# Changing a nanobody against an ArsR family regulator

The target was an ArsR family transcriptional regulator from Bacillota.

Target sequence: MASDIWVMQAEIFKAVGHPTRVRIVESLRDGERCVCEIMAELELEQSNVSQHLAVLKKAGILGSRKDGMKMMYWVRQDAAFRMLDHAREILLQQAHERLELLNQ

Starting nanobody, numbered sequentially: QVQLQESGGGLVQAGGSLRLSCAASGSSVSKNPVTWYRQAPGKQREWVATMLSFGKILYASSVEGRFTLSRDNAKNTVYLQMNSLKPEDTAVYYCNLMRGWRQYWGQGTQVTVSS

Modelled complex:
Amino acid sequence: MASDIWVMQAEIFKAVGHPTRVRIVESLRDGERCVCEIMAELELEQSNVSQHLAVLKKAGILGSRKDGMKMMYWVRQDAAFRMLDHAREILLQQAHERLELLNQ
Amino acid sequence: QVQLQESGGGLVQAGGSLRLSCAASGSSVSKNPVTWYRQAPGKQREWVATMLSFGKILYASSVEGRFTLSRDNAKNTVYLQMNSLKPEDTAVYYCNLMRGWRQYWGQGTQVTVSS
């Protein structure tokens, strides 16, 4: 059933379409991190971070593994970073256009 | 880690040309925006041009038509071709690579344009 492909693609965008989840994915560019490291960087409570990690994992963006008493997370596909990079490119172009308008 | 090395600066007479190079290691110029800035003594750092990772090039109005960005992905290097140079182009030119929202800077290369 190929009829769900639009839904499946939209679910990927929904999974990353939250400020906290963008920050989580960005924090993982240099490799896997434990929940404690993510919490410290984002300055958020464990329950909040865990909810967002669960959303990203359910969508297949993150992998997880147990390392002793820690849960480690990483981004499964480089493509997730490319999604964020494309959004950055849009923002950079918009900023440039705004500056050109102000200079007229 | 990410490192950038600028080269190609020097002394040139007004109306002349120079090509600056920014060689990157630890990150790809094909996947990340690379920007040239310049800073003259006693002045604020000024944006010059950006090569966006998907190929679009943005120029400051002060250099558009005179400066051209290009890149060589195999050498992981971005070039700034500077033509019709003016004394006001005299500055230290810095290369910047943006990975995510983190910025990495080179050491700079001096460009001096004499009249």

All structures and binding outcomes here were computed, and none was measured.

## Leucine in place of Phe54, tyrosine in place of Leu58

These CDR2 changes made a much better predicted binder, which became the working design. Leu54 kept phenylalanine's packing against target His86 and Glu89, gave up Asp85, and added a backbone hydrogen bond to Glu89. The longer Tyr58 still lay against target His96 but also reached Glu100.

Elsewhere, binder Lys56 left target Gln93, while binder Lys31 gained a backbone hydrogen bond to target Arg88 and approached the like-charged Arg82. Broader packing and new hydrogen bonds may explain the gain, though neither change was tested alone.

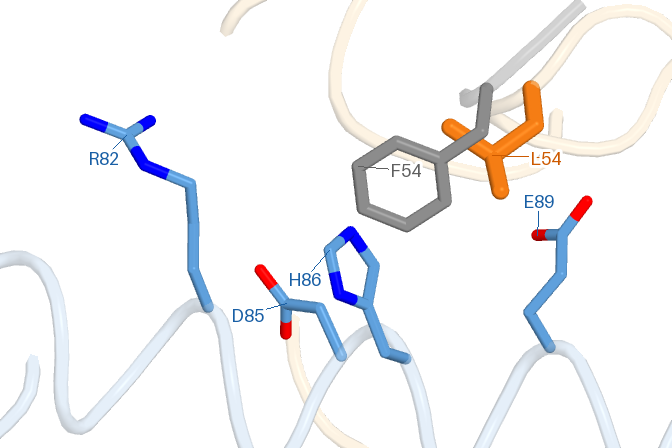
Leucine in place of Phe54 near target Arg82, Asp85, His86 and Glu89, with the old side chain gray, the new orange and target residues blue. Throughout, dashed lines are the polar contacts of just the one model drawn; some don't hold up in repeat predictions, and the text doesn't count them.

## Tyrosine in place of Asn32, tryptophan in place of Pro33

Predicted binding fell sharply with this CDR1 pair, and the mutant had no reliable placement on the target. Asn32 had only grazed target Arg88, whereas Pro33 had nestled against Arg88 and Leu92. Proline is compact and restrains the backbone, so large aromatics may have disturbed the loop's fit.

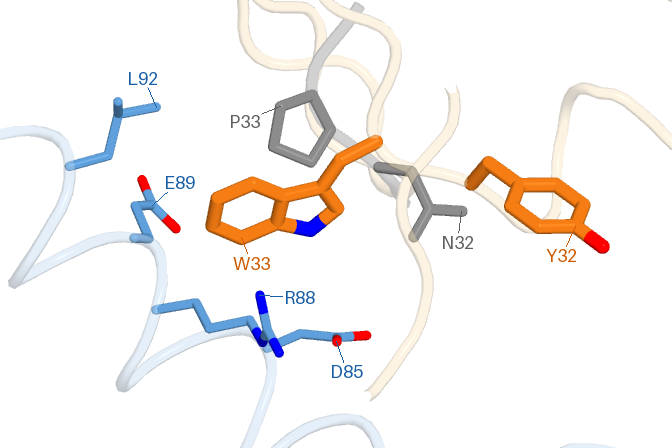
Tryptophan in place of Pro33 and tyrosine in place of Asn32, near target Asp85, Arg88, Glu89 and Leu92.

## Tryptophan in place of Pro33, glutamine in place of Tyr58

This CDR1 and CDR2 mutant was a far poorer predicted binder, with an uncertain position. Besides losing proline again, it removed the ring that had covered target His96 and Glu100. Flexible, polar glutamine offers no such flat surface.

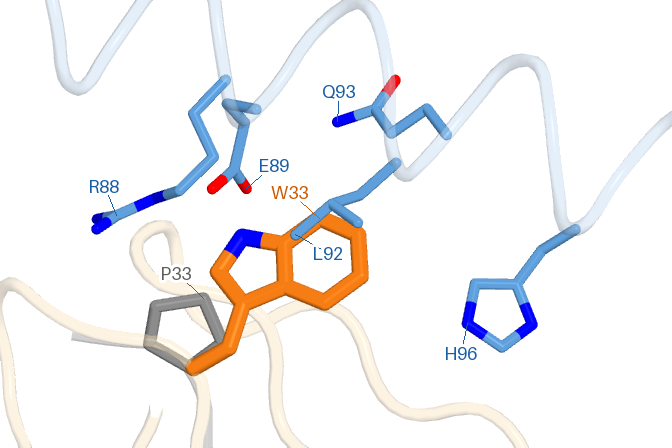
Tryptophan in place of Pro33, overlaid on the earlier pose, near target Arg88, Glu89 and Leu92.

## Tyrosine in place of Pro33, asparagine in place of Leu54, leucine in place of Tyr58

Together these greatly reduced predicted binding, and no convincing complex emerged. In CDR2, Asn54 put a polar amide where leucine had met target His86 and Glu89, while Leu58 restored a residue that had earlier fallen short of Glu100. Losing proline from CDR1 was again a suspect.

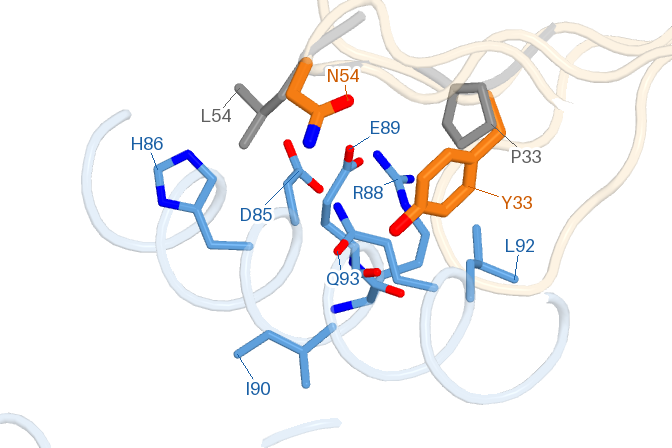
Tyrosine in place of Pro33 and asparagine in place of Leu54, overlaid on the earlier pose, near target His86, Arg88, Glu89 and Leu92.

## Tyrosine in place of Lys31, leucine in place of Ser53

Predicted binding improved, and both changes joined the working design. In CDR1, Tyr31 packed against target Arg82, where lysine had brought two positive charges together, and kept the backbone hydrogen bond to Arg88. In CDR2, Leu53 lost serine's side-chain hydrogen bond to target Glu89, retained the backbone one, and spread across Asp85, His86 and Glu89. Binder Trp101 also picked up target Leu92.

Relieving repulsion and covering more helix probably helped: even charged residues have carbon stems that a nonpolar partner can rest on.

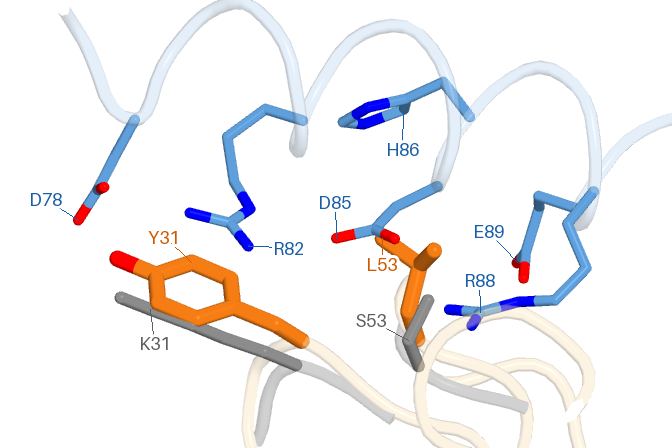
Leucine in place of Ser53 and tyrosine in place of Lys31, near target Arg82, Asp85, His86, Arg88 and Glu89.

## Asparagine in place of Leu52, arginine in place of Leu53

The result was a much poorer predicted binder that could not be placed reliably. These CDR2 leucines had together covered target Asp85, His86, Glu89, Leu92 and Gln93. Arginine might seem suited to the acidic residues, but two polar replacements probably sacrificed too much close packing.

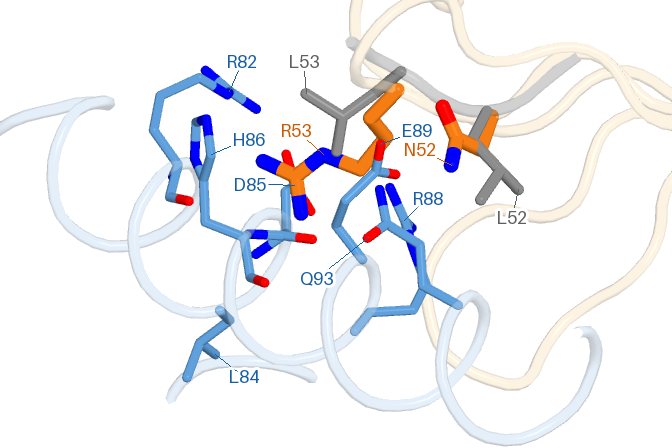
Arginine in place of Leu53 and asparagine in place of Leu52, overlaid on the earlier pose, near target Asp85, His86, Glu89 and Gln93.

## Arginine in place of Tyr31, serine in place of Gly100

Predicted binding dropped steeply, leaving the complex ill-defined. Arg31 returned a positive charge to the CDR1 position facing target Arg82. In CDR3, Gly100 had hydrogen-bonded to target Arg88 through its backbone, an arrangement that any side chain might strain.

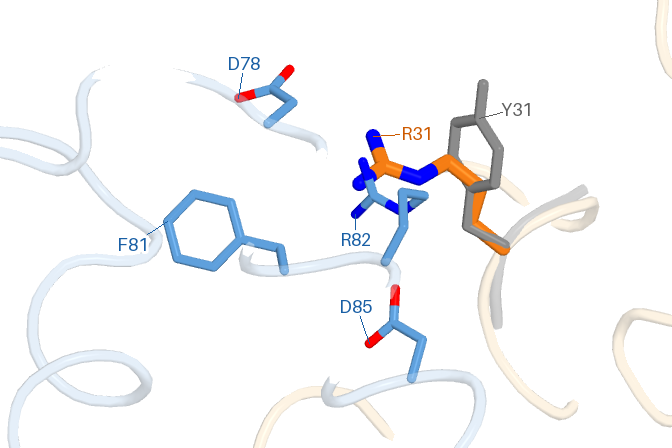
Arginine in place of Tyr31, overlaid on the earlier pose, near target Asp78, Phe81, Arg82 and Asp85.

## Isoleucine in place of Leu54, histidine in place of Tyr58

This CDR2 mutant was a far poorer predicted binder. Ile54 reproduced leucine's contacts with target His86 and Glu89. His58 stayed against target His96 and traded packing on Glu100 for a hydrogen bond, while binder Trp101 lost target Leu92. Such modest differences did not explain so large a drop.

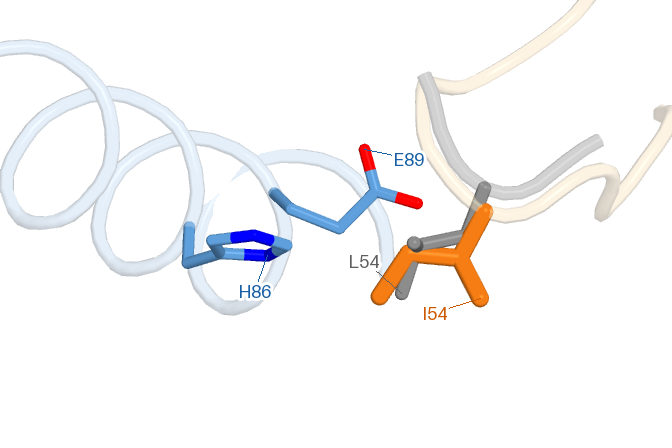
Isoleucine in place of Leu54, beside target His86 and Glu89.

## Alanine in place of Pro33, glycine in place of Leu52

Shrinking these CDR1 and CDR2 residues greatly reduced predicted binding and left no trustworthy pose. Both had touched target Leu92, so their replacement probably uncovered this hydrophobic spot and loosened the loops.

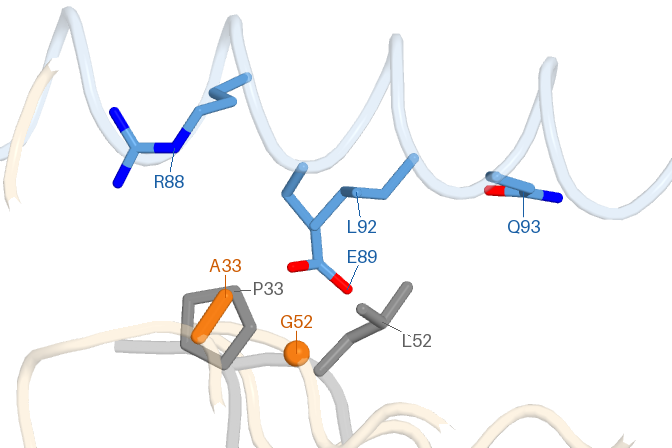
Glycine in place of Leu52 and alanine in place of Pro33, near target Arg88, Glu89, Leu92 and Gln93.

## Tyrosine in place of Leu52, arginine in place of Gly100

Enlarging these residues gave a much poorer predicted binder of uncertain orientation. In CDR2, tyrosine may have fitted badly where leucine met target Glu89, Leu92 and Gln93. In CDR3, arginine introduced bulk and positive charge where glycine had bonded to target Arg88.

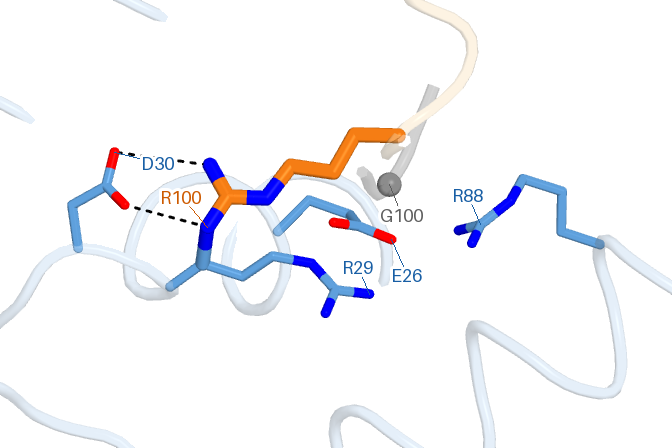
Arginine in place of Gly100, near target Glu26, Arg29, Asp30 and Arg88.

## Tyrosine in place of Leu54, serine in place of Tyr58, phenylalanine in place of Met98

Predicted binding was greatly reduced, with no dependable arrangement of the chains. In CDR2, a bulky ring returned to the position facing target His86 and Glu89, while serine was probably too short to cover His96 and Glu100. In CDR3, rigid phenylalanine replaced a pliable methionine against target Arg88. Any of these could have contributed.

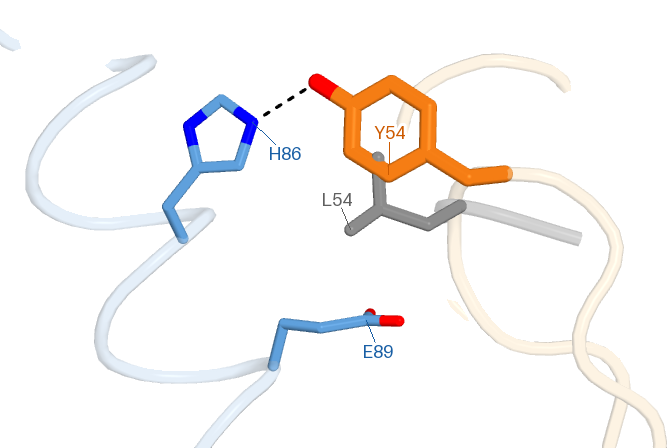
Tyrosine in place of Leu54, beside target His86 and Glu89.

## Isoleucine in place of Pro33, glutamate in place of Arg99

This mutant was a far poorer predicted binder, and its placement was unresolved. Arg99 in CDR3 had formed a salt bridge with target Asp30, packed against Arg29 and hydrogen-bonded to that residue's backbone. Glutamate would be expected to repel Asp30, although the loss of CDR1's proline clouded the interpretation.

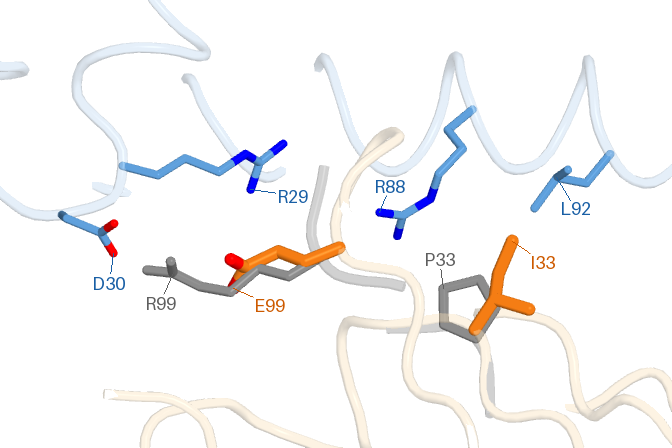
Glutamate in place of Arg99 and isoleucine in place of Pro33, overlaid on the earlier pose, near target Arg29, Asp30, Arg88 and Leu92.

## Isoleucine in place of Tyr31, valine in place of Leu52, histidine in place of Tyr58

These changes sharply reduced predicted binding and yielded no credible complex. CDR1 lost its ring against target Arg82, and CDR2 presented smaller side chains toward Leu92 and His96. Staying hydrophobic or aromatic was apparently insufficient without the original shapes.

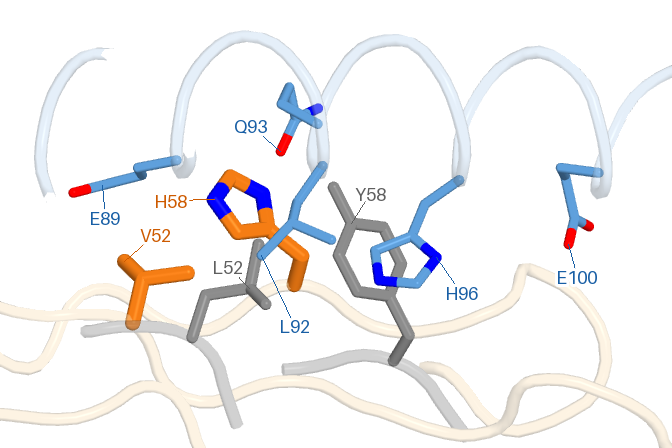
Valine in place of Leu52 and histidine in place of Tyr58, near target Glu89, Leu92, Gln93, His96 and Glu100.

## Threonine in place of Leu54, leucine in place of Met98, glutamate in place of Gln103

This mutant was a better predicted binder, and all three changes were carried forward. In CDR2, Thr54 gave up target His86 but kept its packing and backbone bond to Glu89, adding a side-chain hydrogen bond there. A hydroxyl suits a carboxylate, making this a plausible but unisolated source of the gain.

In CDR3, Leu98 preserved methionine's packing and backbone bond to target Arg88. Neither residue at binder position 103 made a lasting target contact.

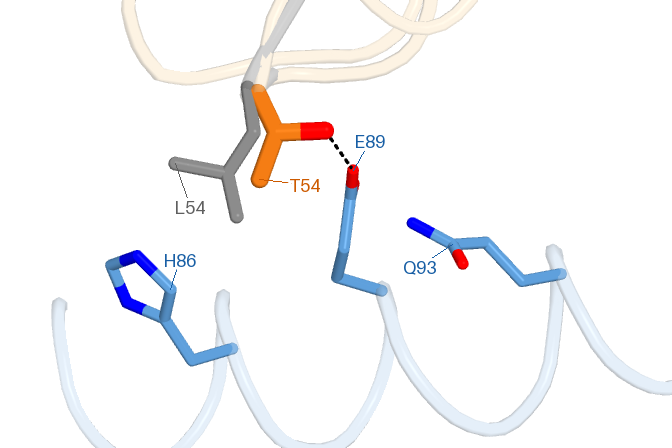
Threonine in place of Leu54, near target His86, Glu89 and Gln93.

## Lysine in place of Thr50, serine in place of Leu52, arginine in place of Tyr58

Predicted binding fell steeply with these CDR2 changes, and the pose became unreliable. Thr50 had only brushed target His96, against which Tyr58 had packed. Long, charged replacements may have crowded that histidine, while serine removed leucine's nonpolar cover for target Leu92.

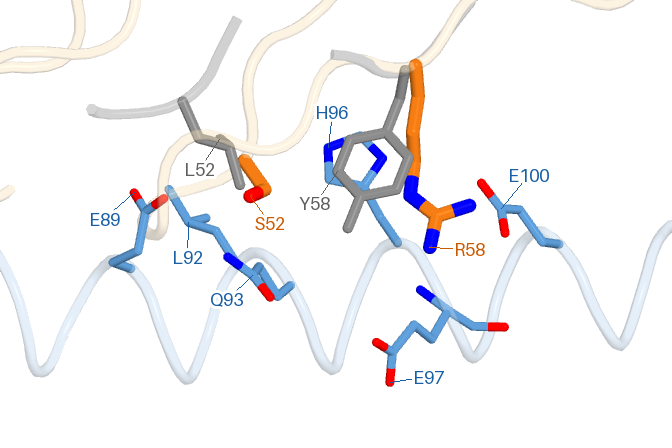
Serine in place of Leu52 and arginine in place of Tyr58, overlaid on the earlier pose, near target Leu92, Gln93, His96 and Glu100.

## Valine in place of Thr54, tyrosine in place of Arg99, tyrosine in place of Trp101

The mutant was a much poorer predicted binder with no well-defined position. In CDR2, valine matched threonine's shape but lacked the hydroxyl for target Glu89. In CDR3, Tyr99 could not form the salt bridge with target Asp30, and Tyr101 offered less surface than the tryptophan that had spanned Arg88, Leu91 and Leu92.

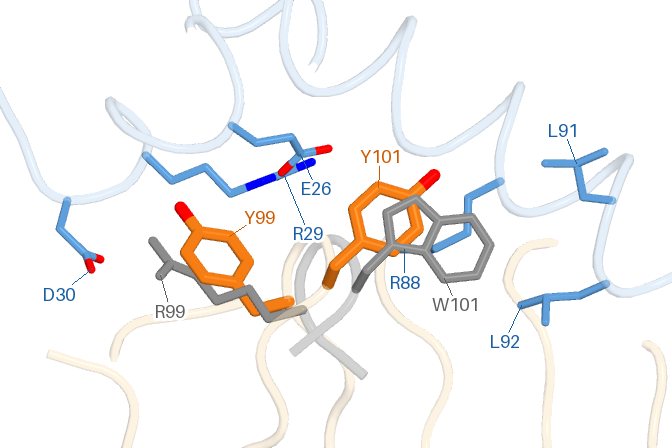
Tyrosine in place of both Trp101 and Arg99, near target Arg29, Asp30, Arg88, Leu91 and Leu92.

## The resulting design

The best design carried Tyr31, Leu53, Thr54, Tyr58, Leu98 and Glu103. It was a far better predicted binder than the starting nanobody, with a confidently modelled interface.

Final sequence: QVQLQESGGGLVQAGGSLRLSCAASGSSVSYNPVTWYRQAPGKQREWVATMLLTGKIYYASSVEGRFTLSRDNAKNTVYLQMNSLKPEDTAVYYCNLLRGWREYWGQGTQVTVSS

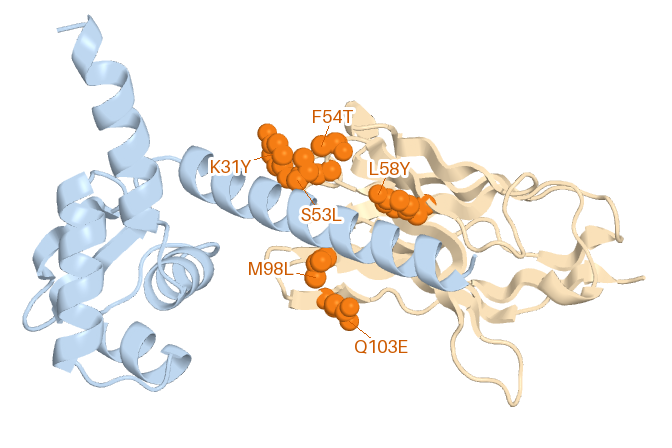
The final complex, with the target pale blue, the binder pale orange and side chains that differ from the start as orange spheres.

## What this target wants from a binder

The predictions favor close packing along the target's helical face from Arg82 to His96. At its center, binder Pro33, Leu52 and Trp101 cover target Leu92, and Leu53 lies across Asp85, His86 and Glu89. Aromatics suit the ends, with binder Tyr31 against target Arg82, and Tyr58 and framework Trp47 against target His96.

They also favor specific polar partners: binder Thr54's hydroxyl for target Glu89, binder Arg99 for target Asp30, and the backbones of binder Tyr31, Leu98 and Gly100 for target Arg88.

They argue against positive charge facing target Arg82, losing binder Arg99, or replacing binder Pro33, Leu52, Tyr58 or Gly100. Because every mutant combined changes, these preferences remain inferences, best supported at Pro33 and Leu52, where larger and smaller replacements alike accompanied steep predicted losses.